Reading side-chain swaps in a nanobody against a surface adhesin

The target is a surface-adhesin E family protein from Wielerella bovis.

Target sequence: MKSTLTLIATALLLSACGSTHSPVAAKGSWTSVGKIQNGEIEVAYDTGSIVRQSQIVRLTDRKVVLDPQKTRFTQTPPYKAAITDWEFDCSKRTNRPLNTRFYDKNGTLLAQHGYTRSQVASQTITPNTPSFALFNIACKK

Starting nanobody, numbered sequentially along the chain: QLQLVESGGGLVQAGGSMRLSCAASRNISLYDMGWHRQAPGKQRELVAKIYRTETDYADSVKGRFTISRDNTKNTVYLQMNSLKVEDTAVYYCAAILEELFFTFWGQGTQVTVSS

Folding the sequences together gives this model.
Amino acid sequence: MKSTLTLIATALLLSACGSTHSPVAAKGSWTSVGKIQNGEIEVAYDTGSIVRQSQIVRLTDRKVVLDPQKTRFTQTPPYKAAITDWEFDCSKRTNRPLNTRFYDKNGTLLAQHGYTRSQVASQTITPNTPSFALFNIACKK
Amino acid sequence: QLQLVESGGGLVQAGGSMRLSCAASRNISLYDMGWHRQAPGKQRELVAKIYRTETDYADSVKGRFTISRDNTKNTVYLQMNSLKVEDTAVYYCAAILEELFFTFWGQGTQVTVSS
């Protein structure tokens, strides 16, 4: 007569939460330096990445976009995390990017750029920028 | 380092046209390029930006101003038409890696629009 109605237990998963803001490829000891862009982006640096040679310091930072669907992107795909290697000149008070890598929320690499000195020159550090906070850390100010 | 030098500013009558140029001392193909302006007593504001194949304009200049770039000459231009007295300002060229919050500024060029 009638077919059996099987009540399917709900497969409810997908509450994948937790701190998945860190990209899979970006292992490090991240220390926050605050948020920028009206709280839309969290900035941190990797304490284990710092390499000092005289007045030249290299370190790696991470920018995490809290909600990529609400943030405007102009030159990159909508990324969740950007990992940038920086070079600081503590005597000239300048910095420049060496490379940057952009990841989605799942840790997939979306884009990667290397910067030569001829392509991107050093800039002078100015107050009230992300570079100012990182400069103070890199150059022990 | 990267130097940006603006030229082409000066005095022009309202309704007239003027073209600004920004010469870069290095290759600029990786930068978004922009023009900003600062009137006396006011904050510097974005006027126009060009990135890859797209442009963006302040509402006050849409339809009147056109930004363009020539990467082979490392030069950025701002064509300004139908100029108004309110367009009077110092105009600054900018080279921008916005996602890195990394910007270079030119020295500026004065544009004065007389009635």

All structures here are modeled, so read every effect on binding as a prediction rather than a measurement.

Q: The starting nanobody, our first template, has no reliable pose from which to read contacts. Would Y31G, in its CDR1, likely compromise its hold on the target?

A: Yes, it likely would. The variant also lacks a reliable pose, so contacts cannot explain the drop.

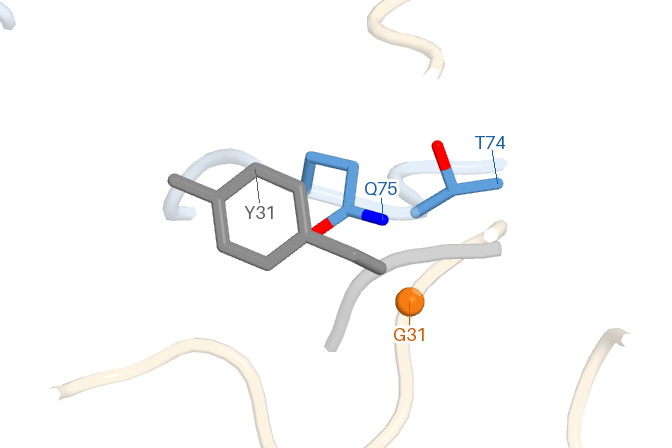
Y31G near target T74 and Q75, with the old binder laid onto the new pose, the old side chain gray, the new one orange and target residues blue. Only one of the repeated predictions is pictured each time, with dashes for its possible hydrogen bonds; the discussion ignores those that don't recur across predictions.

Q: Still without known contacts, round 2 enlarges an aromatic ring in CDR3. After F101W, how well does the nanobody bind?

A: Probably less well than before. Its placement stays uncertain, leaving the cause open.

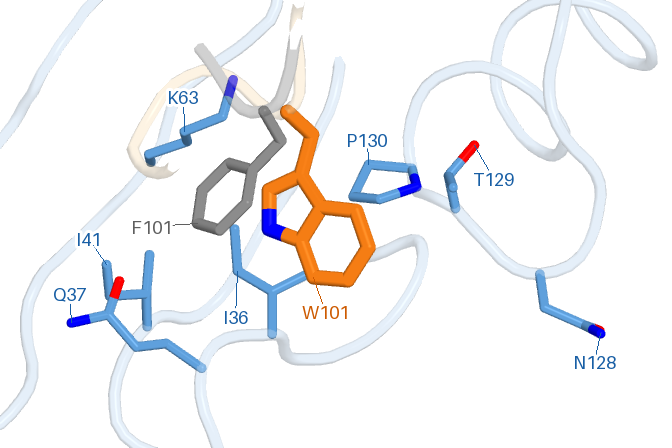
F101W with target I36, Q37, I41 and K63.

Q: Up, down or flat: how does F102Q, in CDR3 of the same unplaced template, affect predicted binding?

A: Far up. The binder now has a clear pose, with its Q102 against target Q123. A polar amide may suit that neighbor better than a phenyl ring. This variant becomes the template.

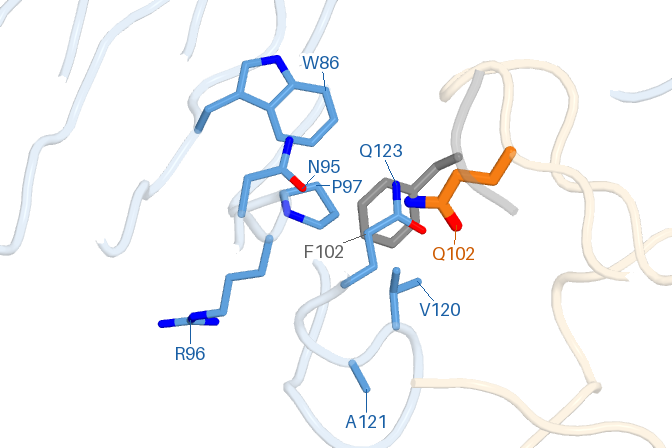
F102Q with target V120, A121 and Q123.

Q: Binder Y51 in CDR2 rests on target Q75, and L97 in CDR3 on target V120. Would Y51V with L97V likely loosen the hold?

A: Yes, probably by a lot. The pose becomes uncertain. The shorter valines may fail to reach their partners, though neither swap can be blamed alone.

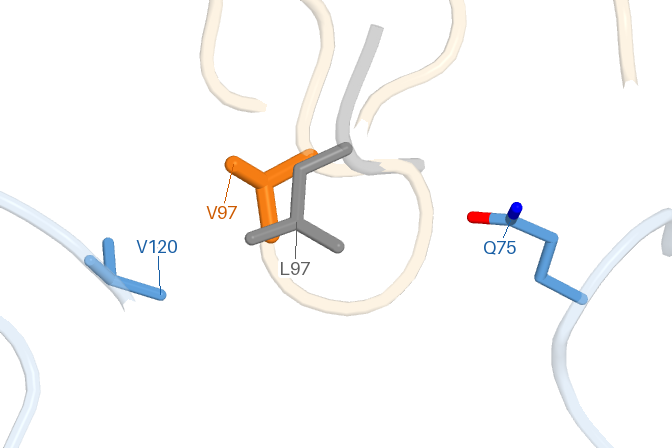
L97V with target Q75 and V120.

Q: Binder E99 in CDR3 lies against target F102 and Y115 and hydrogen-bonds to target H113 and Y115. After E99P, how well does the design bind?

A: Probably less well. Proline contacts target T76 and F102 but cannot make those hydrogen bonds, a plausible cause. Binder Q102 also leaves target Q123.

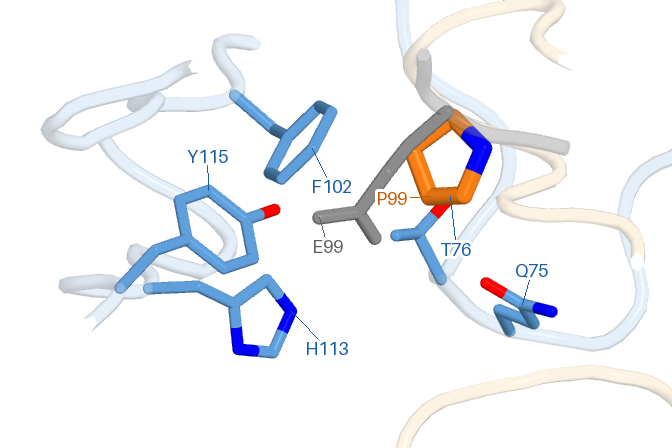
E99P with target T76, F102, H113 and Y115.

Q: Binder D32 in CDR1 grazes target Q75, while E54 in CDR2 has no lasting contact. Does D32A with E54R send predicted binding up, down or nowhere?

A: Up, and both swaps join the template. Contacts do not explain it: A32 still only grazes target Q75, R54 has no regular partner, and binder Q1 loses a hydrogen bond to the target T124 backbone. Shedding negative charge may help, but the two effects cannot be separated.

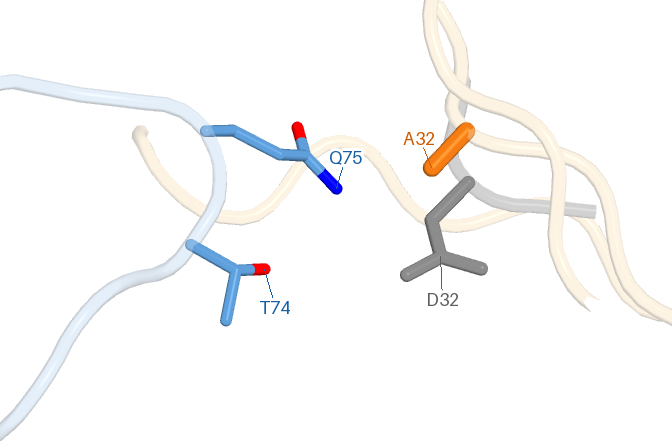
D32A with target T74 and Q75.

Q: Binder K49 in CDR2 brushes target T74, and E99 still engages target F102, H113 and Y115. Would K49T with E99S likely compromise the hold?

A: Yes, likely severely, and no dependable pose remains. Serine may be too short to replace glutamate's hydrogen bonds, although K49T could also contribute.

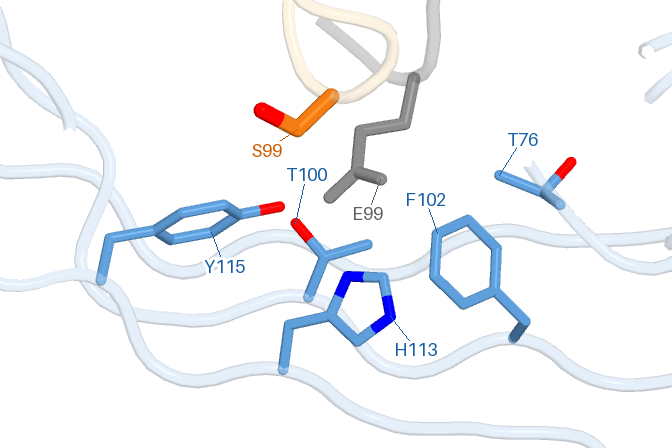
E99S laid onto the earlier design's pose, with target F102, H113 and Y115.

Q: Round 8 pairs E99P, at that same site, with F104Y in CDR3, where the phenylalanine leans on target Q123. How well does this variant bind?

A: Probably less well than the template. Y104 keeps its contact, while P99 meets target Q75, T76 and F102 and bonds through its backbone to target Y79. Other contacts rearrange, but the gains apparently do not offset losses that again include the bonds to target H113 and Y115.

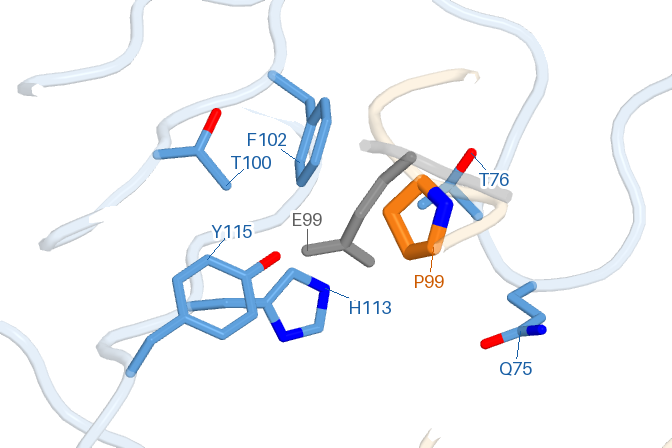
E99P with target Q75, T76, F102, H113 and Y115.

Q: Binder L100 in CDR3 nestles against target W86, P97 and Y115. Up, down or flat: what is predicted for L100E?

A: Sharply down. Glutamate only skims target W86, the pose shifts, and binder E99 loses contact with target F102. Burying a charge against these largely nonpolar rings is probably costly.

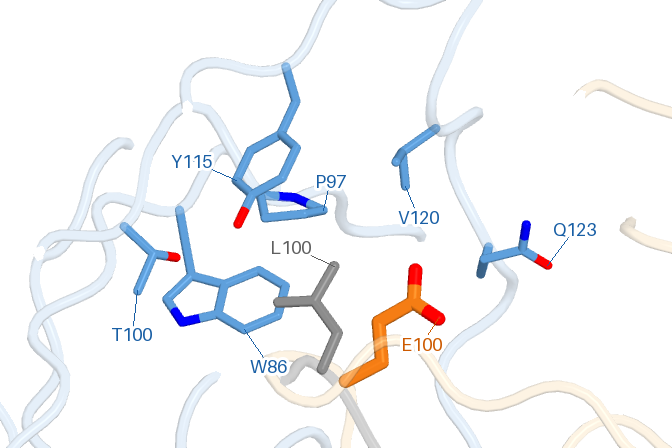
L100E with target W86, P97 and Y115.

Q: In the current template, binder L97 only lightly touches target Q75 and V120. Would L97D likely weaken the grip?

A: Yes, probably greatly, and the binder can no longer be placed with confidence. Even a light contact may shield a side chain from water, which leucine tolerates much better than aspartate.

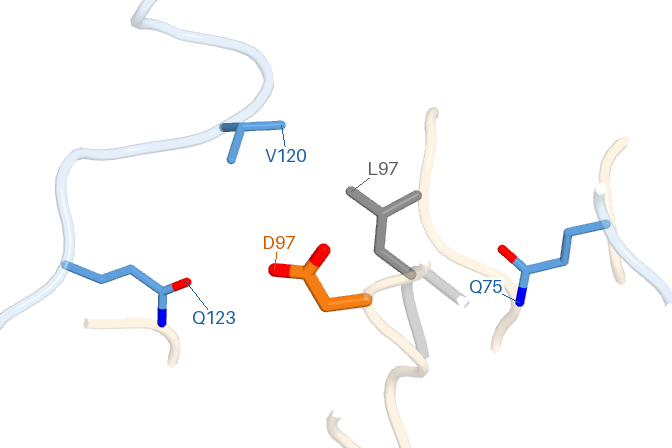
L97D laid onto the earlier design's pose, with target Q75, V120 and Q123.

Q: Binder Y31 grazes target Q119 and V120, while Y51 rests on target Q75 and hydrogen-bonds to its backbone. After Y31L with Y51K, how well does the nanobody bind?

A: Probably far less well. The pose moves, L31 now meets target Q75, and K51 finds no stable partner. Binder E98 loses its bond to the target T74 backbone. Removing the ring at 51 may matter, but this round does not isolate it.

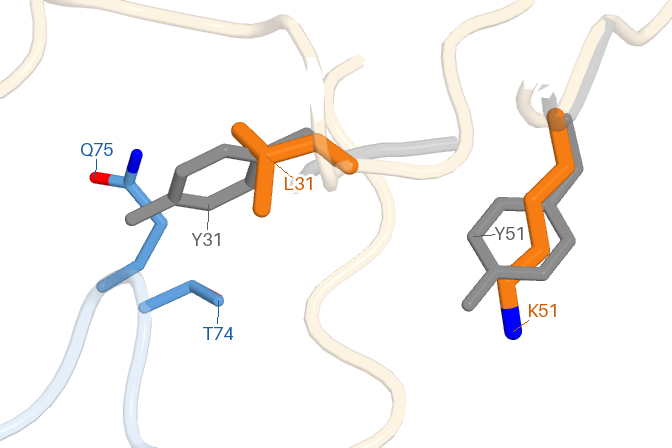
Y51K and Y31L near target T74 and Q75, with the old binder laid onto the new pose.

Q: In CDR1, S29 just reaches target Q119, and A32 just reaches target Q75. Is predicted binding up, down or flat with S29H and A32S?

A: Down. H29 has no consistent contact, and S32 still touches only lightly. Despite gains elsewhere, binder Y51 and I96 lose hydrogen bonds to target Q75, which may account for the decline. Either swap could be responsible.

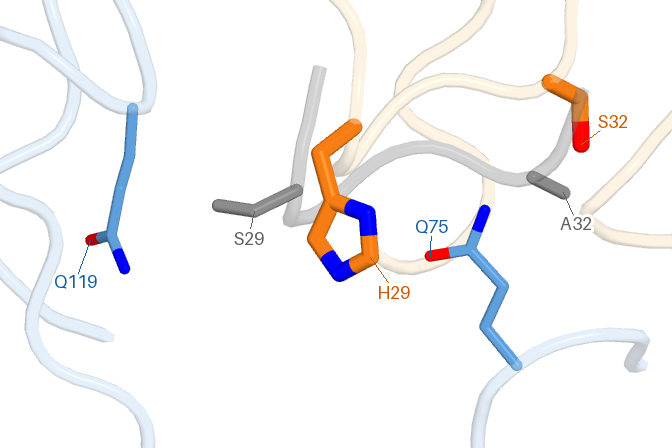
A32S and S29H with target Q75 and Q119.

Q: Binder F101 spreads across target I36, Q37, I41 and K63. Would F101D likely compromise the hold?

A: Unlikely; the hold probably stays about the same, and the template keeps F101. Aspartate touches only target I36, and binder Q102 leaves target Q123, so the contacts do not explain this tolerance.

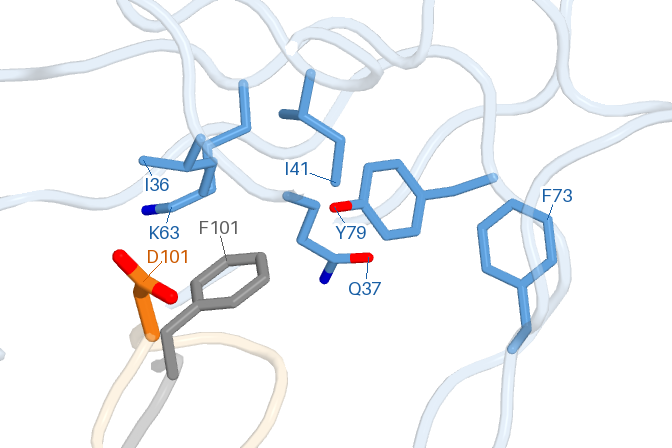
F101D with target I36, Q37, I41 and K63.

Q: Binder A32 makes only glancing contact with target Q75. After A32H alone, how well does the design bind?

A: Probably less well than before. Histidine presses on target Q75, while binder Y51 and I96 lose their hydrogen bonds to that residue. The added bulk may disturb a more useful arrangement.

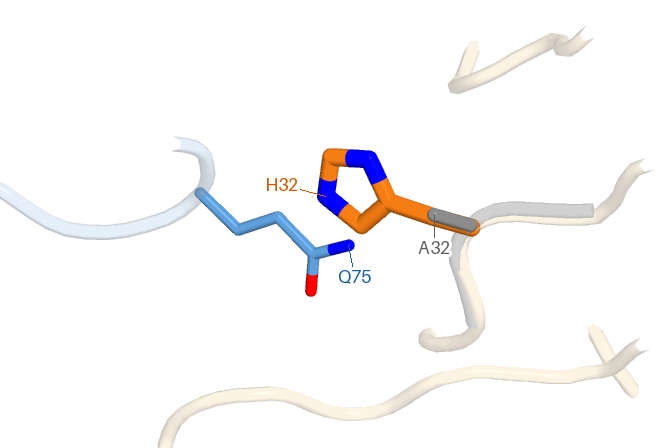
A32H with target Q75.

Q: Round 15 returns to binder L100, set against target W86, P97 and Y115. Up, down or flat: how does L100V affect predicted binding?

A: Up, and V100 enters the template. Valine keeps the same partners. Binder R26, Y31 and K49 gain hydrogen bonds to target R117, A121 and T74 respectively, while binder N27 and L30 lose packing contacts and Y51 loses its hydrogen bond. A smaller nonpolar side chain may let the surrounding loops settle more favorably.

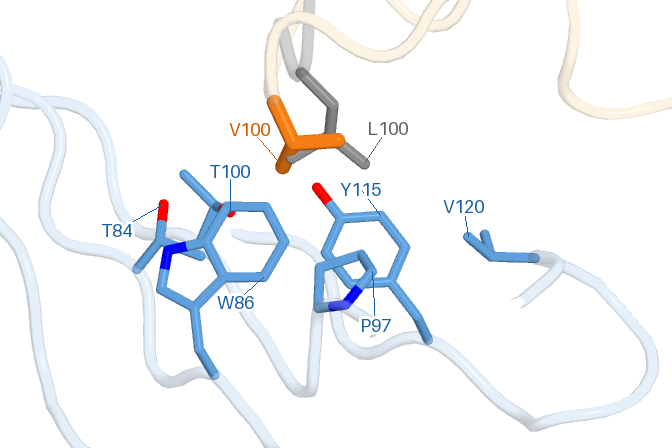
L100V with target W86, P97 and Y115.

Q: Binder Y51 still lies against target Q75. Would Y51F likely loosen the hold?

A: Unlikely; it probably stays much the same. Phenylalanine keeps the contact, suggesting that the hydroxyl adds little in this template. Y51 is retained.

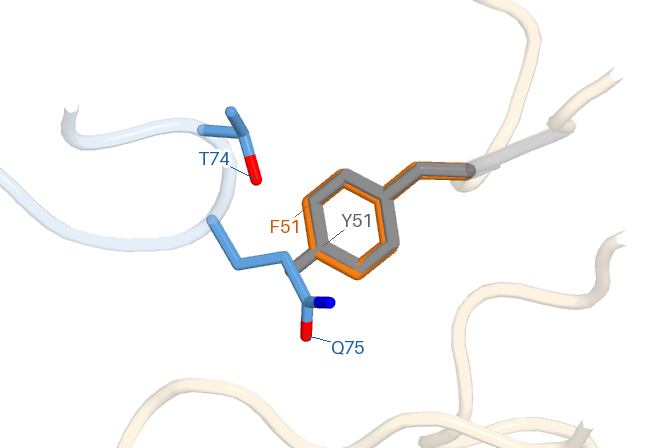
Y51F with target T74 and Q75.

Q: Binder F101 still covers target I36, Q37, I41 and K63. After F101M, how well does the nanobody bind?

A: Probably less well. Methionine reaches only target I36 and K63. Binder K49 loses its bond to target T74, while binder Q1 gains one to target T124. Reduced packing alone cannot explain the result, since aspartate touches less in an earlier template without a clear penalty.

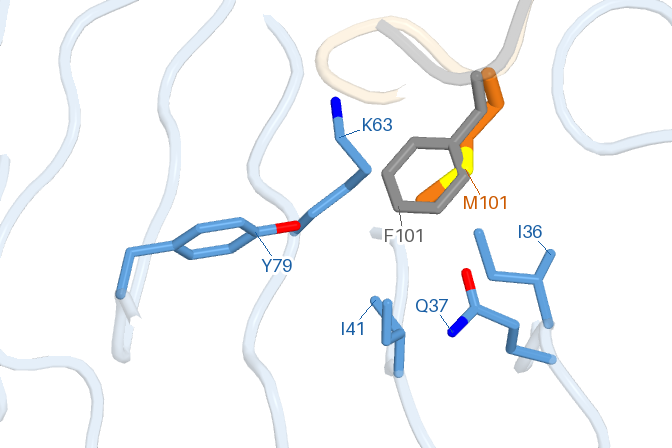
F101M with target I36, Q37, I41 and K63.

The best design of the series carries D32A, E54R, L100V and F102Q. It has a confidently modeled interface and is predicted to bind far better than the start.

Its sequence: QLQLVESGGGLVQAGGSMRLSCAASRNISLYAMGWHRQAPGKQRELVAKIYRTRTDYADSVKGRFTISRDNTKNTVYLQMNSLKVEDTAVYYCAAILEEVFQTFWGQGTQVTVSS

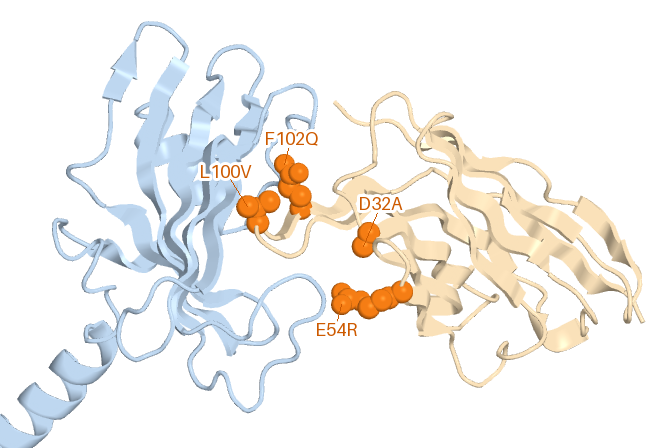
The whole final complex, with the target pale blue, the binder pale orange and the side chains that differ from the start as orange spheres.

The predictions favor an interface carried mainly by CDR3. At binder position 99 they favor glutamate, which hydrogen-bonds to target H113 and Y115. Position 100 suits a compact nonpolar side chain against target W86, P97 and Y115, and position 97 suits leucine beside target V120. Glutamine at binder 102 gives the largest predicted gain, and in the final model it lies against target Q123 and bonds to the target A121 backbone. Phenylalanine at 101 covers the patch around target I36, although aspartate fares about as well.

The target's loop at T74 and Q75 is held by hydrogen bonds from binder E98, K49, R54 and the I96 backbone. Beside it, the predictions favor an aromatic ring at binder 51 and a small residue such as alanine at 32.

They disfavor negative charge at binder 97 or 100, proline at 99, histidine at 32 and methionine at 101, as well as glycine at 31 and tryptophan at 101 in the starting design. Around target Q75 especially, an added contact need not improve predicted binding if neighboring hydrogen bonds give way.